Mutating a minibinder against a carboxypeptidase regulatory-like domain

The target is a carboxypeptidase regulatory-like domain-containing protein from Xanthomonadales.

Target sequence: MLHRRRLATLLLCSVLGAGSAHAQSSTLIGTTSDASTHEPLAGVRMTARGANGGTPTTVATDSSGNYRLTDLAPGTYTLQWDKPGYFTFVRADVQVRPNRTLRVNTELLPMAQSD

Starting 94-residue minibinder: SIEEKAKKIAKKIAEKHLKANGFSENDKELDLEVEGVKLEKIGEKYLANVVFSFEKDGKEHYILVQFLVDKKGNYKILKMILSKRKEPLEEYLQ

Structure prediction before any mutation:
């Protein structure tokens, strides 16, 4: 007598595993400055792209050159800084740990090369 | 050769940028080793991708410098990518 056990058991385990995603959020902060003058740069666009996909998050530095990204999922990120008159800078493979604040300070090289 | 010019230009750019971002302390220079070079001719100019490796605090780092250069050595930087792994940069050397 053949008993119907249990292909469905594997599916239930899969569903339970999917529920293990915890609500963890992290913060990325930093300053961005001119590499030549060391003065803070306002209006620098910083884009964070997670390795696991999702919509990239973009913020801009304030008048003191500060930026802040909150509610980031943990993971590996590619960070990109853009500002007119400056060369684009990218930091790949940036680890964002759960429930941590990560500080990344960056200087951008001006296109008008001096000294 | 244009390749040798591209390597020299890229090295100076990388050193300046890395120093500005805290990878080179005071009068100590980073030992940048060329990991790869790709040149693609576009009209009278070349699109150059140059990848270096270097160590900081006992850890390996990689930097890509992507730029346009002509035979006279005039150049325009397009992008710089810093990574702790080589893999994100390998696509630029294909």
């Amino acid at each position: 007598m053949l008993h119907r056990r249990r292909l469905a058991t594997l599916l239930l385990c899969s569903v339970l595993g999917a529920g293990s995603a915890h609500a963890q959020s992290s913060t990325l902060i930093g300053t961005t400055s001119d590499a030549s003058t060391h003065e803070p740069l306002a209006g620098v666009r910083m884009t964070a792209r997670g390795a696991n996909g999702g919509t990239p998050t973009t913020v801009a530095t304030d008048s003191s050159g500060n930026y802040r990204l909150t509610d980031l999922a943990p993971g590996t990120y590619t960070l990109q800084w853009d500002k007119p008159g400056y060369f684009t800078f990218v930091r790949a493979d940036v680890q964002v740990r759960p429930n941590r604040t990560l500080r990344v300070n960056t200087e951008l090289l001006p296109m008008a090369q001096s000294d | 050769s244009i390749e040798e010019k591209a390597k020299k230009i890229a090295k100076k750019i990388a050193e300046k940028h890395l120093k500005a971002n805290g990878f080179s302390e005071n009068d100590k220079e980073l030992d940048l080793e060329v990991e790869g070079v790709k040149l693609e001719k576009i009209g009278e100019k070349y699109l150059a991708n140059v990848v270096f490796s270097f160590e900081k605090d006992g850890k390996e780092h990689y930097i890509l410098v992507q730029f346009l250069v002509d035979k006279k050595g005039n150049y325009k930087i397009l992008k710089m990518i810093l990574s702790k792994r080589k893999e994100p940069l390998e696509e630029y050397l294909q």

All structures and binding changes described here are computed, and none has been confirmed by measurement.

The first candidate carries p.Asn21Arg + p.Leu82Ala + p.Lys84Arg. Asn21, in the binder's first helix, hydrogen-bonds to the backbone of target Glu107. Leu82, in its fourth strand, lies against target Phe89 and pairs its backbone with Val90 and Ala92, while loop residue Lys84 grazes target Ala92 and Asp93. For binding, the combination is predicted to be harmful, so the starting design remains the incumbent. No reliable pose emerges, though losing the leucine's hydrophobic contact is a plausible cost.

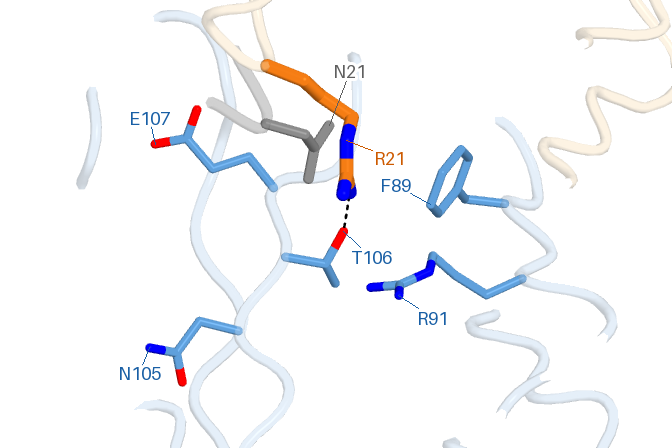
p.Asn21Arg near target Phe89, Thr106 and Glu107, with the old side chain gray, the new one orange and target residues blue. The close-ups each come from a single predicted structure, whose polar contacts are dashed; the description keeps to bonds found in a majority of the models.

Next is p.Lys12Arg + p.Met80Leu. Lys12, in the first helix, has no lasting target contact. Met80, in the fourth strand, pairs its backbone with target Thr88 and Val90 and touches Leu109. The way I read the prediction, this is a non-event for binding, and the incumbent stays. Both changes are conservative, but the pose is too uncertain to interpret.

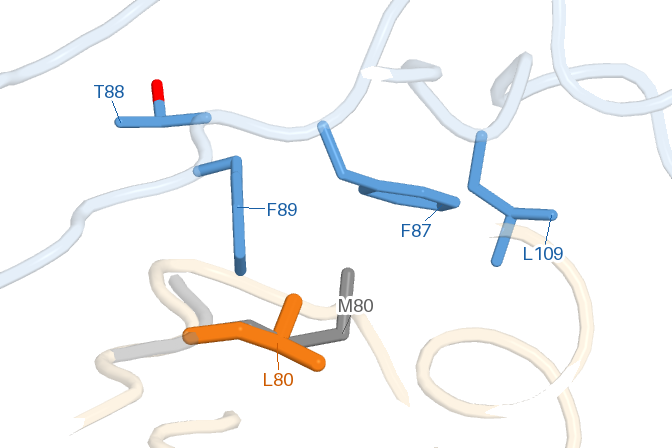
p.Met80Leu with target Phe87, Thr88, Phe89 and Leu109.

In p.Lys16Tyr + p.Lys79Arg + p.Arg85Gly, the binder's helical Lys16 starts against target Leu109, strand residue Lys79 against target Val90, and loop residue Arg85 in a salt bridge with target Asp93. With these mutations in place, predicted binding is about the same as for the incumbent, which is kept. Tyr16 still covers Leu109, Arg79 brushes target Thr88, and Gly85 reaches Asp93 through its backbone. The salt bridge seems dispensable here, unless the other changes compensate.

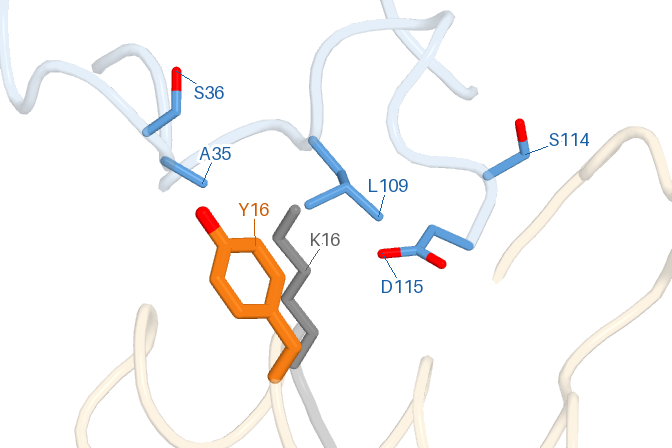
p.Lys16Tyr with target Ala35, Leu109 and Asp115.

The candidate p.Met80Leu + p.Ser83Thr alters the methionine touching target Leu109 and a strand serine that skims target Ala92 and Asp93. When it is modeled, the complex is essentially unaffected, and neither mutation is kept. Leu80 preserves the backbone pairing but loses Leu109, while Thr83 settles against Ala92. These small packing changes may cancel, or may matter little.

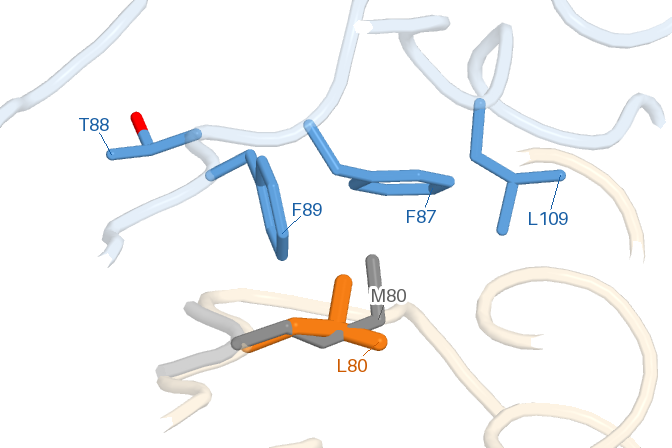
p.Met80Leu beside target Phe87, Thr88, Phe89 and Leu109.

Now take p.Leu78Asn + p.Pro88Thr. The binder's Leu78, in the fourth strand, only grazes target Thr88, and its Pro88, in the second helix, rests on target Ala92. If these are engineered in, the target is expected to find a far tighter partner, and this becomes the incumbent. Asn78 remains peripheral, but the binder's new Thr88 packs against and hydrogen-bonds to target Asp93, which also gains a bond from binder Ser83. Hydroxyl donors suit a carboxylate, so I suspect the threonine, although neither mutation is tested alone.

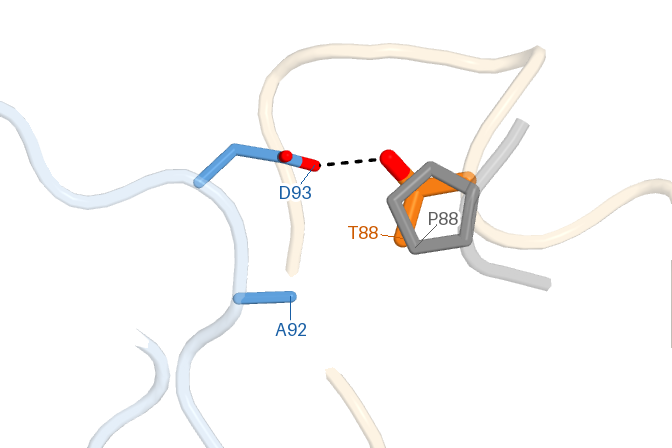
p.Pro88Thr with target Ala92 and Asp93.

On that background comes p.Ala20Asn + p.Ile77Met + p.Leu82Gly. Helical Ala20 sits against target Ala35, strand residue Ile77 against target Phe87, and Leu82 against target Phe89. For binding, the set is predicted to be very harmful, and it is dropped. The binder cannot be placed with confidence. Glycine removes a hydrophobic side chain and tends to loosen a strand, but the other mutations could contribute too.

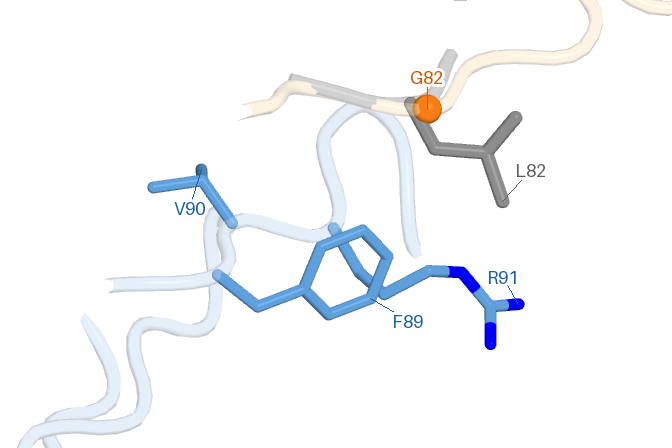
p.Leu82Gly with target Phe89, Val90 and Arg91.

The next candidate, p.Lys16Ala + p.Ala20Lys + p.Thr88Asn, changes the binder's contacts with target Leu109, Ala35 and Asp93, respectively. As I see the prediction, it is a large loss for binding, so the incumbent stands. There is no trustworthy pose to inspect. Alanine may be too short to cover Leu109, and asparagine, though polar, may not reproduce the threonine's fit against Asp93.

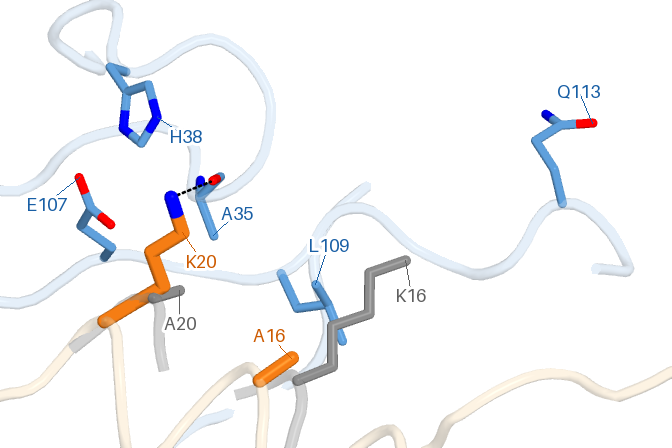
p.Ala20Lys and p.Lys16Ala with target Ala35, Glu107 and Leu109.

With p.Ile13Leu + p.Leu82Lys, the residues replaced are a first-helix isoleucine that just reaches target Leu109 and the leucine on target Phe89. Computed binding is weaker than for the incumbent, which is retained. Leu13 is as marginal as its predecessor. Lys82 keeps the backbone pairing and the Phe89 contact, but brings a positive charge close to target Arg91, and that repulsion is the likeliest explanation.

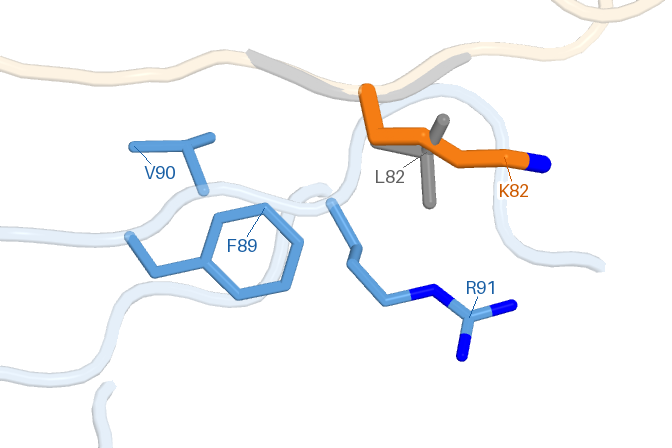
p.Leu82Lys with target Phe89, Val90 and Arg91.

In p.Met80Lys + p.Thr88Asn, the outgoing methionine pairs with the target's strand at Thr88 and Val90, and the outgoing binder threonine bonds to target Asp93. When this is modeled, the complex is strongly destabilized, and the pair is discarded. The pose is unresolved. Position 80 tolerated leucine, so a charge may be unwelcome in its hydrophobic surroundings, but the asparagine also appeared in an earlier large loss.

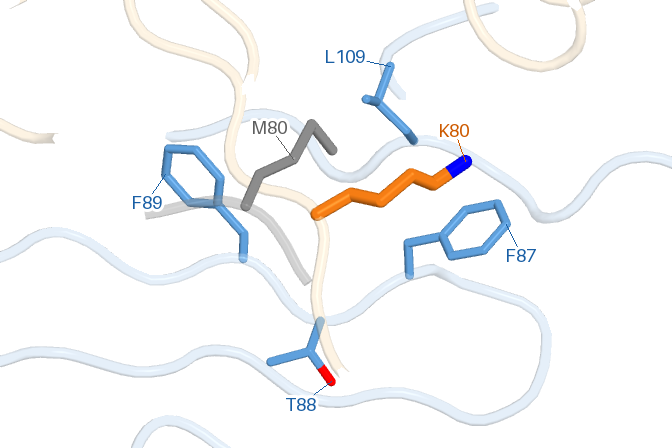
p.Met80Lys with target Phe87, Thr88, Phe89 and Leu109.

Then comes p.Ala20Lys + p.Ile77Val + p.Arg85Lys, at binder residues touching target Ala35, Phe87 and Asp93, respectively. With these engineered in, the target is expected to find a far looser partner, and the incumbent holds. Lys20 adds a hydrogen bond to the Ala35 backbone and Val77 still meets Phe87, but Lys85 touches Asp93 without a salt bridge. Lysine may lack the geometry arginine offers, though glycine's earlier tolerance makes me doubt that this explains everything.

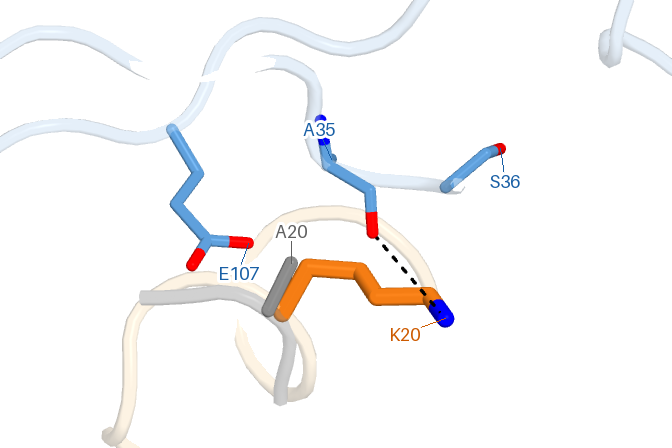
p.Ala20Lys with target Ala35, Ser36 and Glu107.

The candidate p.Ala20Asn + p.Arg85Tyr replaces the small side chain against target Ala35 and the charged partner of target Asp93. For binding, the predicted effect is severely harmful, and neither is adopted. No dependable pose is available. Tyrosine cannot supply the charge, and every candidate enlarging Ala20 has fared badly, so either could be responsible.

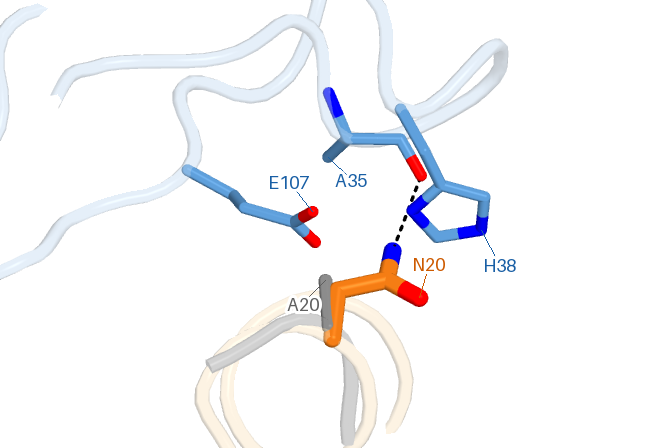
p.Ala20Asn with target Ala35, His38 and Glu107.

Next, p.Lys79Ser + p.Arg85Lys changes a lysine that now only skims target Thr88, along with the arginine paired with target Asp93. I read the prediction as a loss for binding, leaving the incumbent in place. Ser79 packs against that threonine, while Lys85 again makes no salt bridge. The repetition suggests that arginine is the better partner for Asp93 in this background.

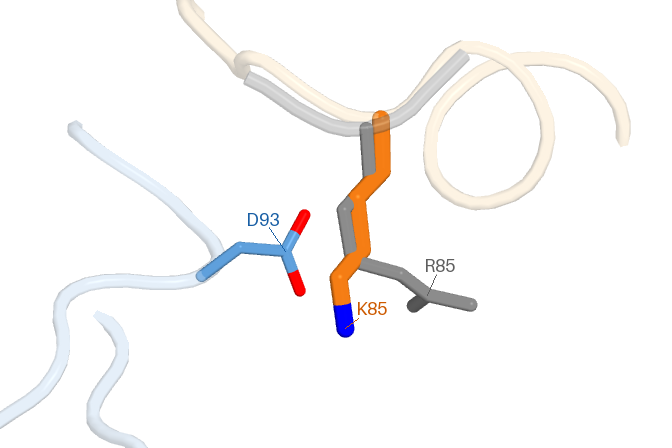
p.Arg85Lys with target Asp93.

In p.Asn21Gly + p.Lys79Tyr, the asparagine starts out bonded to the backbone of target Glu107, and the lysine lies at the fringe of target Thr88. With both mutations in place, predicted binding is much weaker than for the incumbent, which stays. Tyr79 gains packing on Thr88, but Gly21 scarcely reaches Glu107. The lost hydrogen bond, along with glycine's poor fit in a helix, probably outweighs that gain.

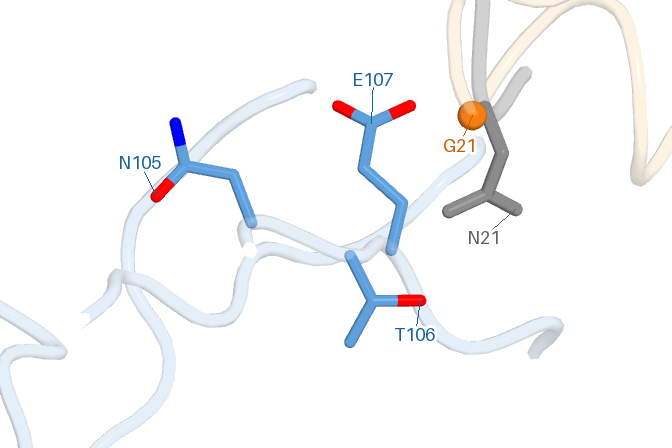
p.Asn21Gly with target Asn105, Thr106 and Glu107.

The pair p.Asn21His + p.Tyr75Ser changes the same asparagine and a fourth-strand tyrosine that at this stage grazes target Ser114. When it is modeled, the complex is greatly destabilized, and the candidate is set aside. His21 trades Glu107 for packing on target Phe89 and Thr106 and hydrogen bonds to Thr106 and the Asn105 backbone. Ser75 has no steady contact. The new bonds apparently cannot make up for the Glu107 contact, the tyrosine, or both.

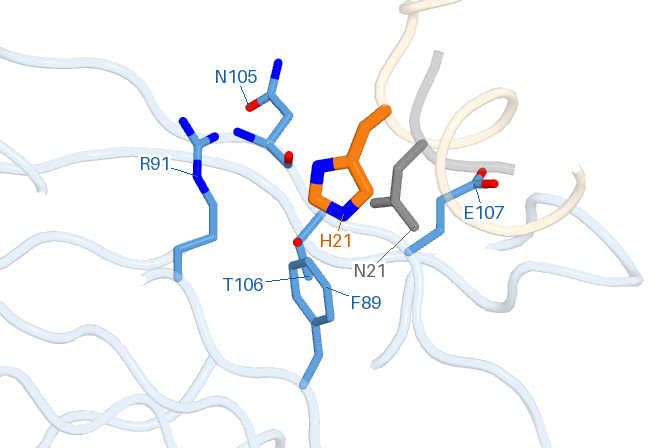
p.Asn21His with target Phe89, Asn105, Thr106 and Glu107.

Now consider p.Lys76Phe + p.Ser83Gly + p.Arg85Lys. Lys76, in the fourth strand, has no persistent target contact, whereas Ser83 and Arg85 both engage target Asp93. Given these mutations, the target is expected to find a looser partner, so the incumbent continues. Phe76 reaches target Met111, and the backbones of binder Lys84 and Lys85 bond to Asp93. However, the serine's hydrogen bond and the salt bridge are gone, and backbone donors seem not to replace them fully.

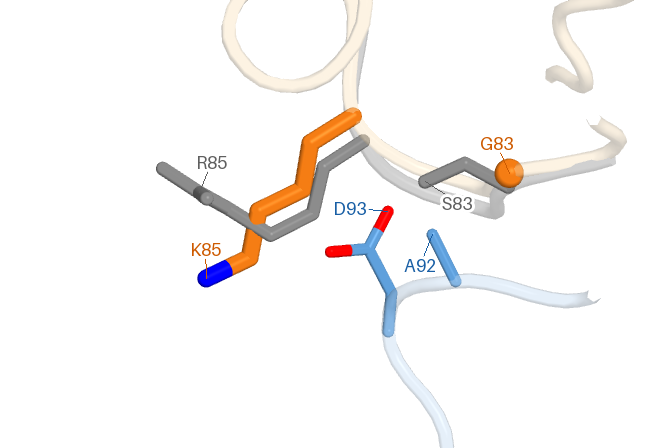
p.Arg85Lys and p.Ser83Gly with target Ala92 and Asp93.

The candidate p.Lys12Arg + p.Lys76Leu + p.Ser83Thr changes two lysines without stable target contacts and the serine bonded to target Asp93. For binding, it is predicted to be highly beneficial, and it becomes the incumbent. Arg12 forms a salt bridge with target Asp115, Leu76 packs on target Met111 and Ala112, and Thr83 keeps the Asp93 bond while touching Ala92.

The gains spread further, as binder Ile77 and Asn78 pair their backbones with target Met111 and Thr88, respectively, and binder His17 meets target Phe87. Since p.Lys12Arg and p.Ser83Thr each appeared in a neutral candidate, I suspect that Leu76 helps seat the strand against the target's hydrophobic loop residues. The background has changed since then, however, so the credit cannot be assigned.

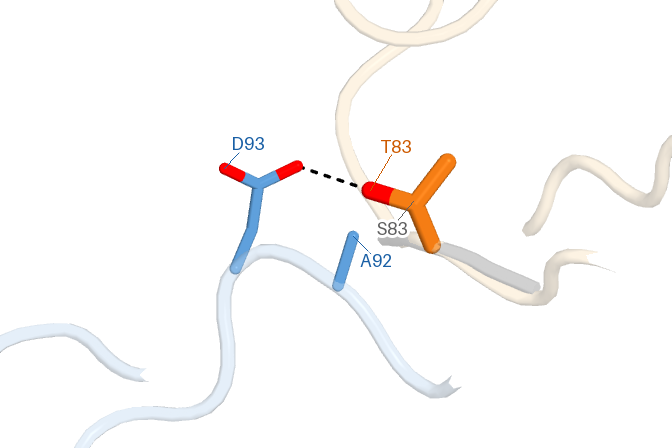
p.Ser83Thr with target Ala92 and Asp93.

From there, p.Ile81Tyr + p.Leu82Ala alters neighboring strand residues that lie on target Val90 and Phe89, respectively. The way I see the prediction, it is a major loss for binding, and the incumbent is unchanged. The model gives no credible pose. Tyrosine may crowd Val90, while alanine would leave Phe89 less covered, consistent with the other losses involving Leu82.

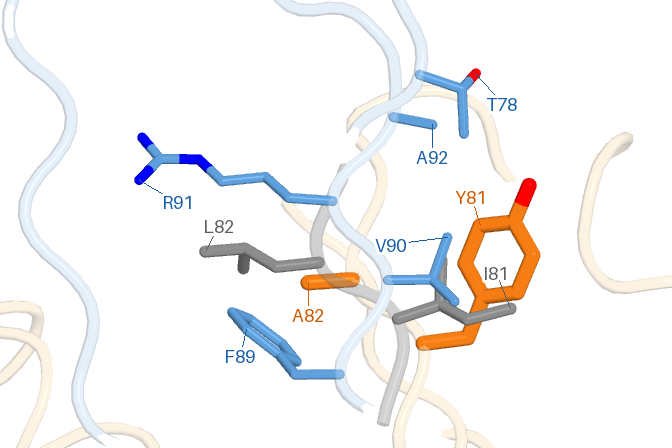
p.Leu82Ala and p.Ile81Tyr with target Phe89, Val90 and Ala92.

In p.His17Arg + p.Asn78Gln + p.Lys79Ile, the first-helix histidine starts against target Phe87 and Phe89, the asparagine is backbone-paired with target Thr88, and the lysine now packs on that threonine. With these in place, computed binding is far weaker than for the incumbent, which is kept. Arg17 leaves Phe87, retains Phe89 and reaches target Leu109 and the Glu107 backbone, while Ile79 adds target Val90. But Gln78 loses its pairing, as does binder Ile77 with target Met111, and binder Asn21 and Leu76 shed some packing. The interface appears to shift, giving up strand pairing for less useful contacts.

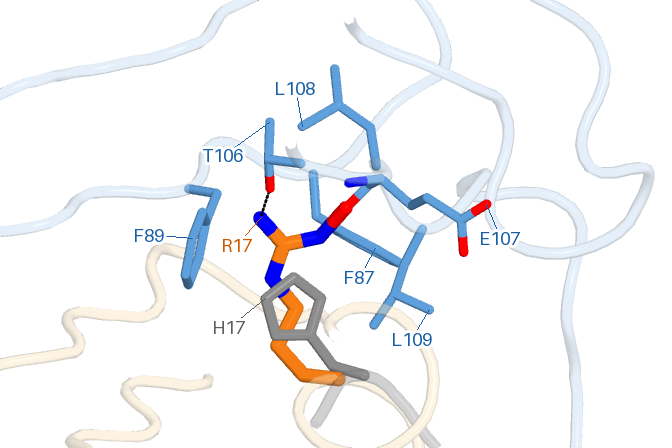
p.His17Arg with target Phe87, Phe89, Glu107 and Leu109.

Next is p.Arg12Phe + p.Lys16Phe + p.Thr83Ser. Arg12 pairs with target Asp115, Lys16 covers target Leu109 and now bonds to Gln113, and Thr83 contacts target Ala92 and Asp93. When these mutations are modeled, the complex is strongly destabilized, so they are rejected. Phe12 finds no steady partner, Phe16 keeps only Leu109, and Ser83 keeps only Asp93. The binder's His17–Phe87, Leu76–Ala112 and Ile77–Met111 contacts with the target also disappear, despite some added packing by binder Ala20 and Thr88. Tyrosine at 16 was tolerated earlier, so I suspect the lost polar links to the target's tail more than aromatic bulk itself.

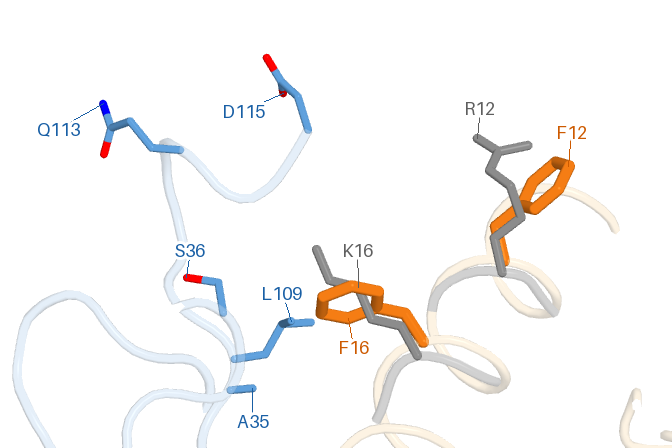
p.Lys16Phe and p.Arg12Phe with target Leu109, Gln113 and Asp115.

The best design overall therefore carries p.Lys12Arg + p.Lys76Leu + p.Leu78Asn + p.Ser83Thr + p.Pro88Thr. It is predicted to bind far better than the starting design, with a confidently modeled interface.

Final sequence: SIEEKAKKIAKRIAEKHLKANGFSENDKELDLEVEGVKLEKIGEKYLANVVFSFEKDGKEHYILVQFLVDKKGNYLINKMILTKRKETLEEYLQ

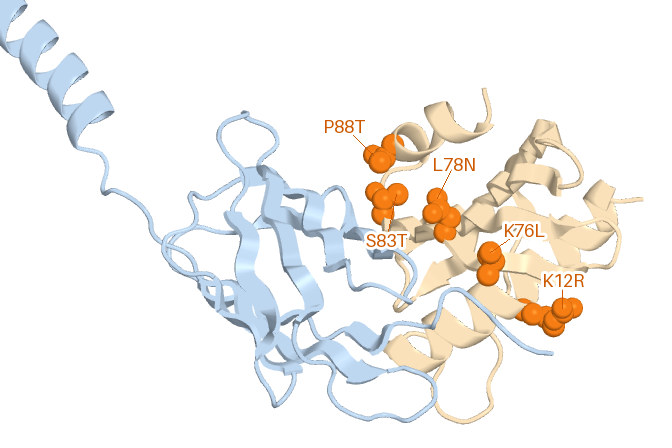
The whole final complex, with the target pale blue, the binder pale orange and side chains that differ from the start shown as orange spheres.

What the predictions favor against this target is a binder strand that pairs, through positions 78, 80 and 82, with the target backbone at Thr88, Val90 and Ala92, and through 77 with Met111. Hydrophobic side chains support it: Leu76 on target Met111 and Ala112, Ile77 and Met80 on Phe87, Ile81 on Val90, and Leu82 on Phe89. At one end, target Asp93 is best served by the binder's Thr83, Thr88 and Arg85. Along the first helix, the predictions favor Arg12 opposite target Asp115, Lys16 reaching Leu109 and Gln113, His17 against the phenylalanines, and Asn21 bonded to the Glu107 backbone.

They argue against shrinking binder Leu82 or placing a positive charge there beside target Arg91, and against lysine at binder positions 80 or 85, enlarging Ala20, or replacing Asn21 or the binder's Thr88. These preferences all come from combined mutations and remain inferences, but in these models a new side-chain contact seldom repays the loss of strand pairing or an established polar anchor.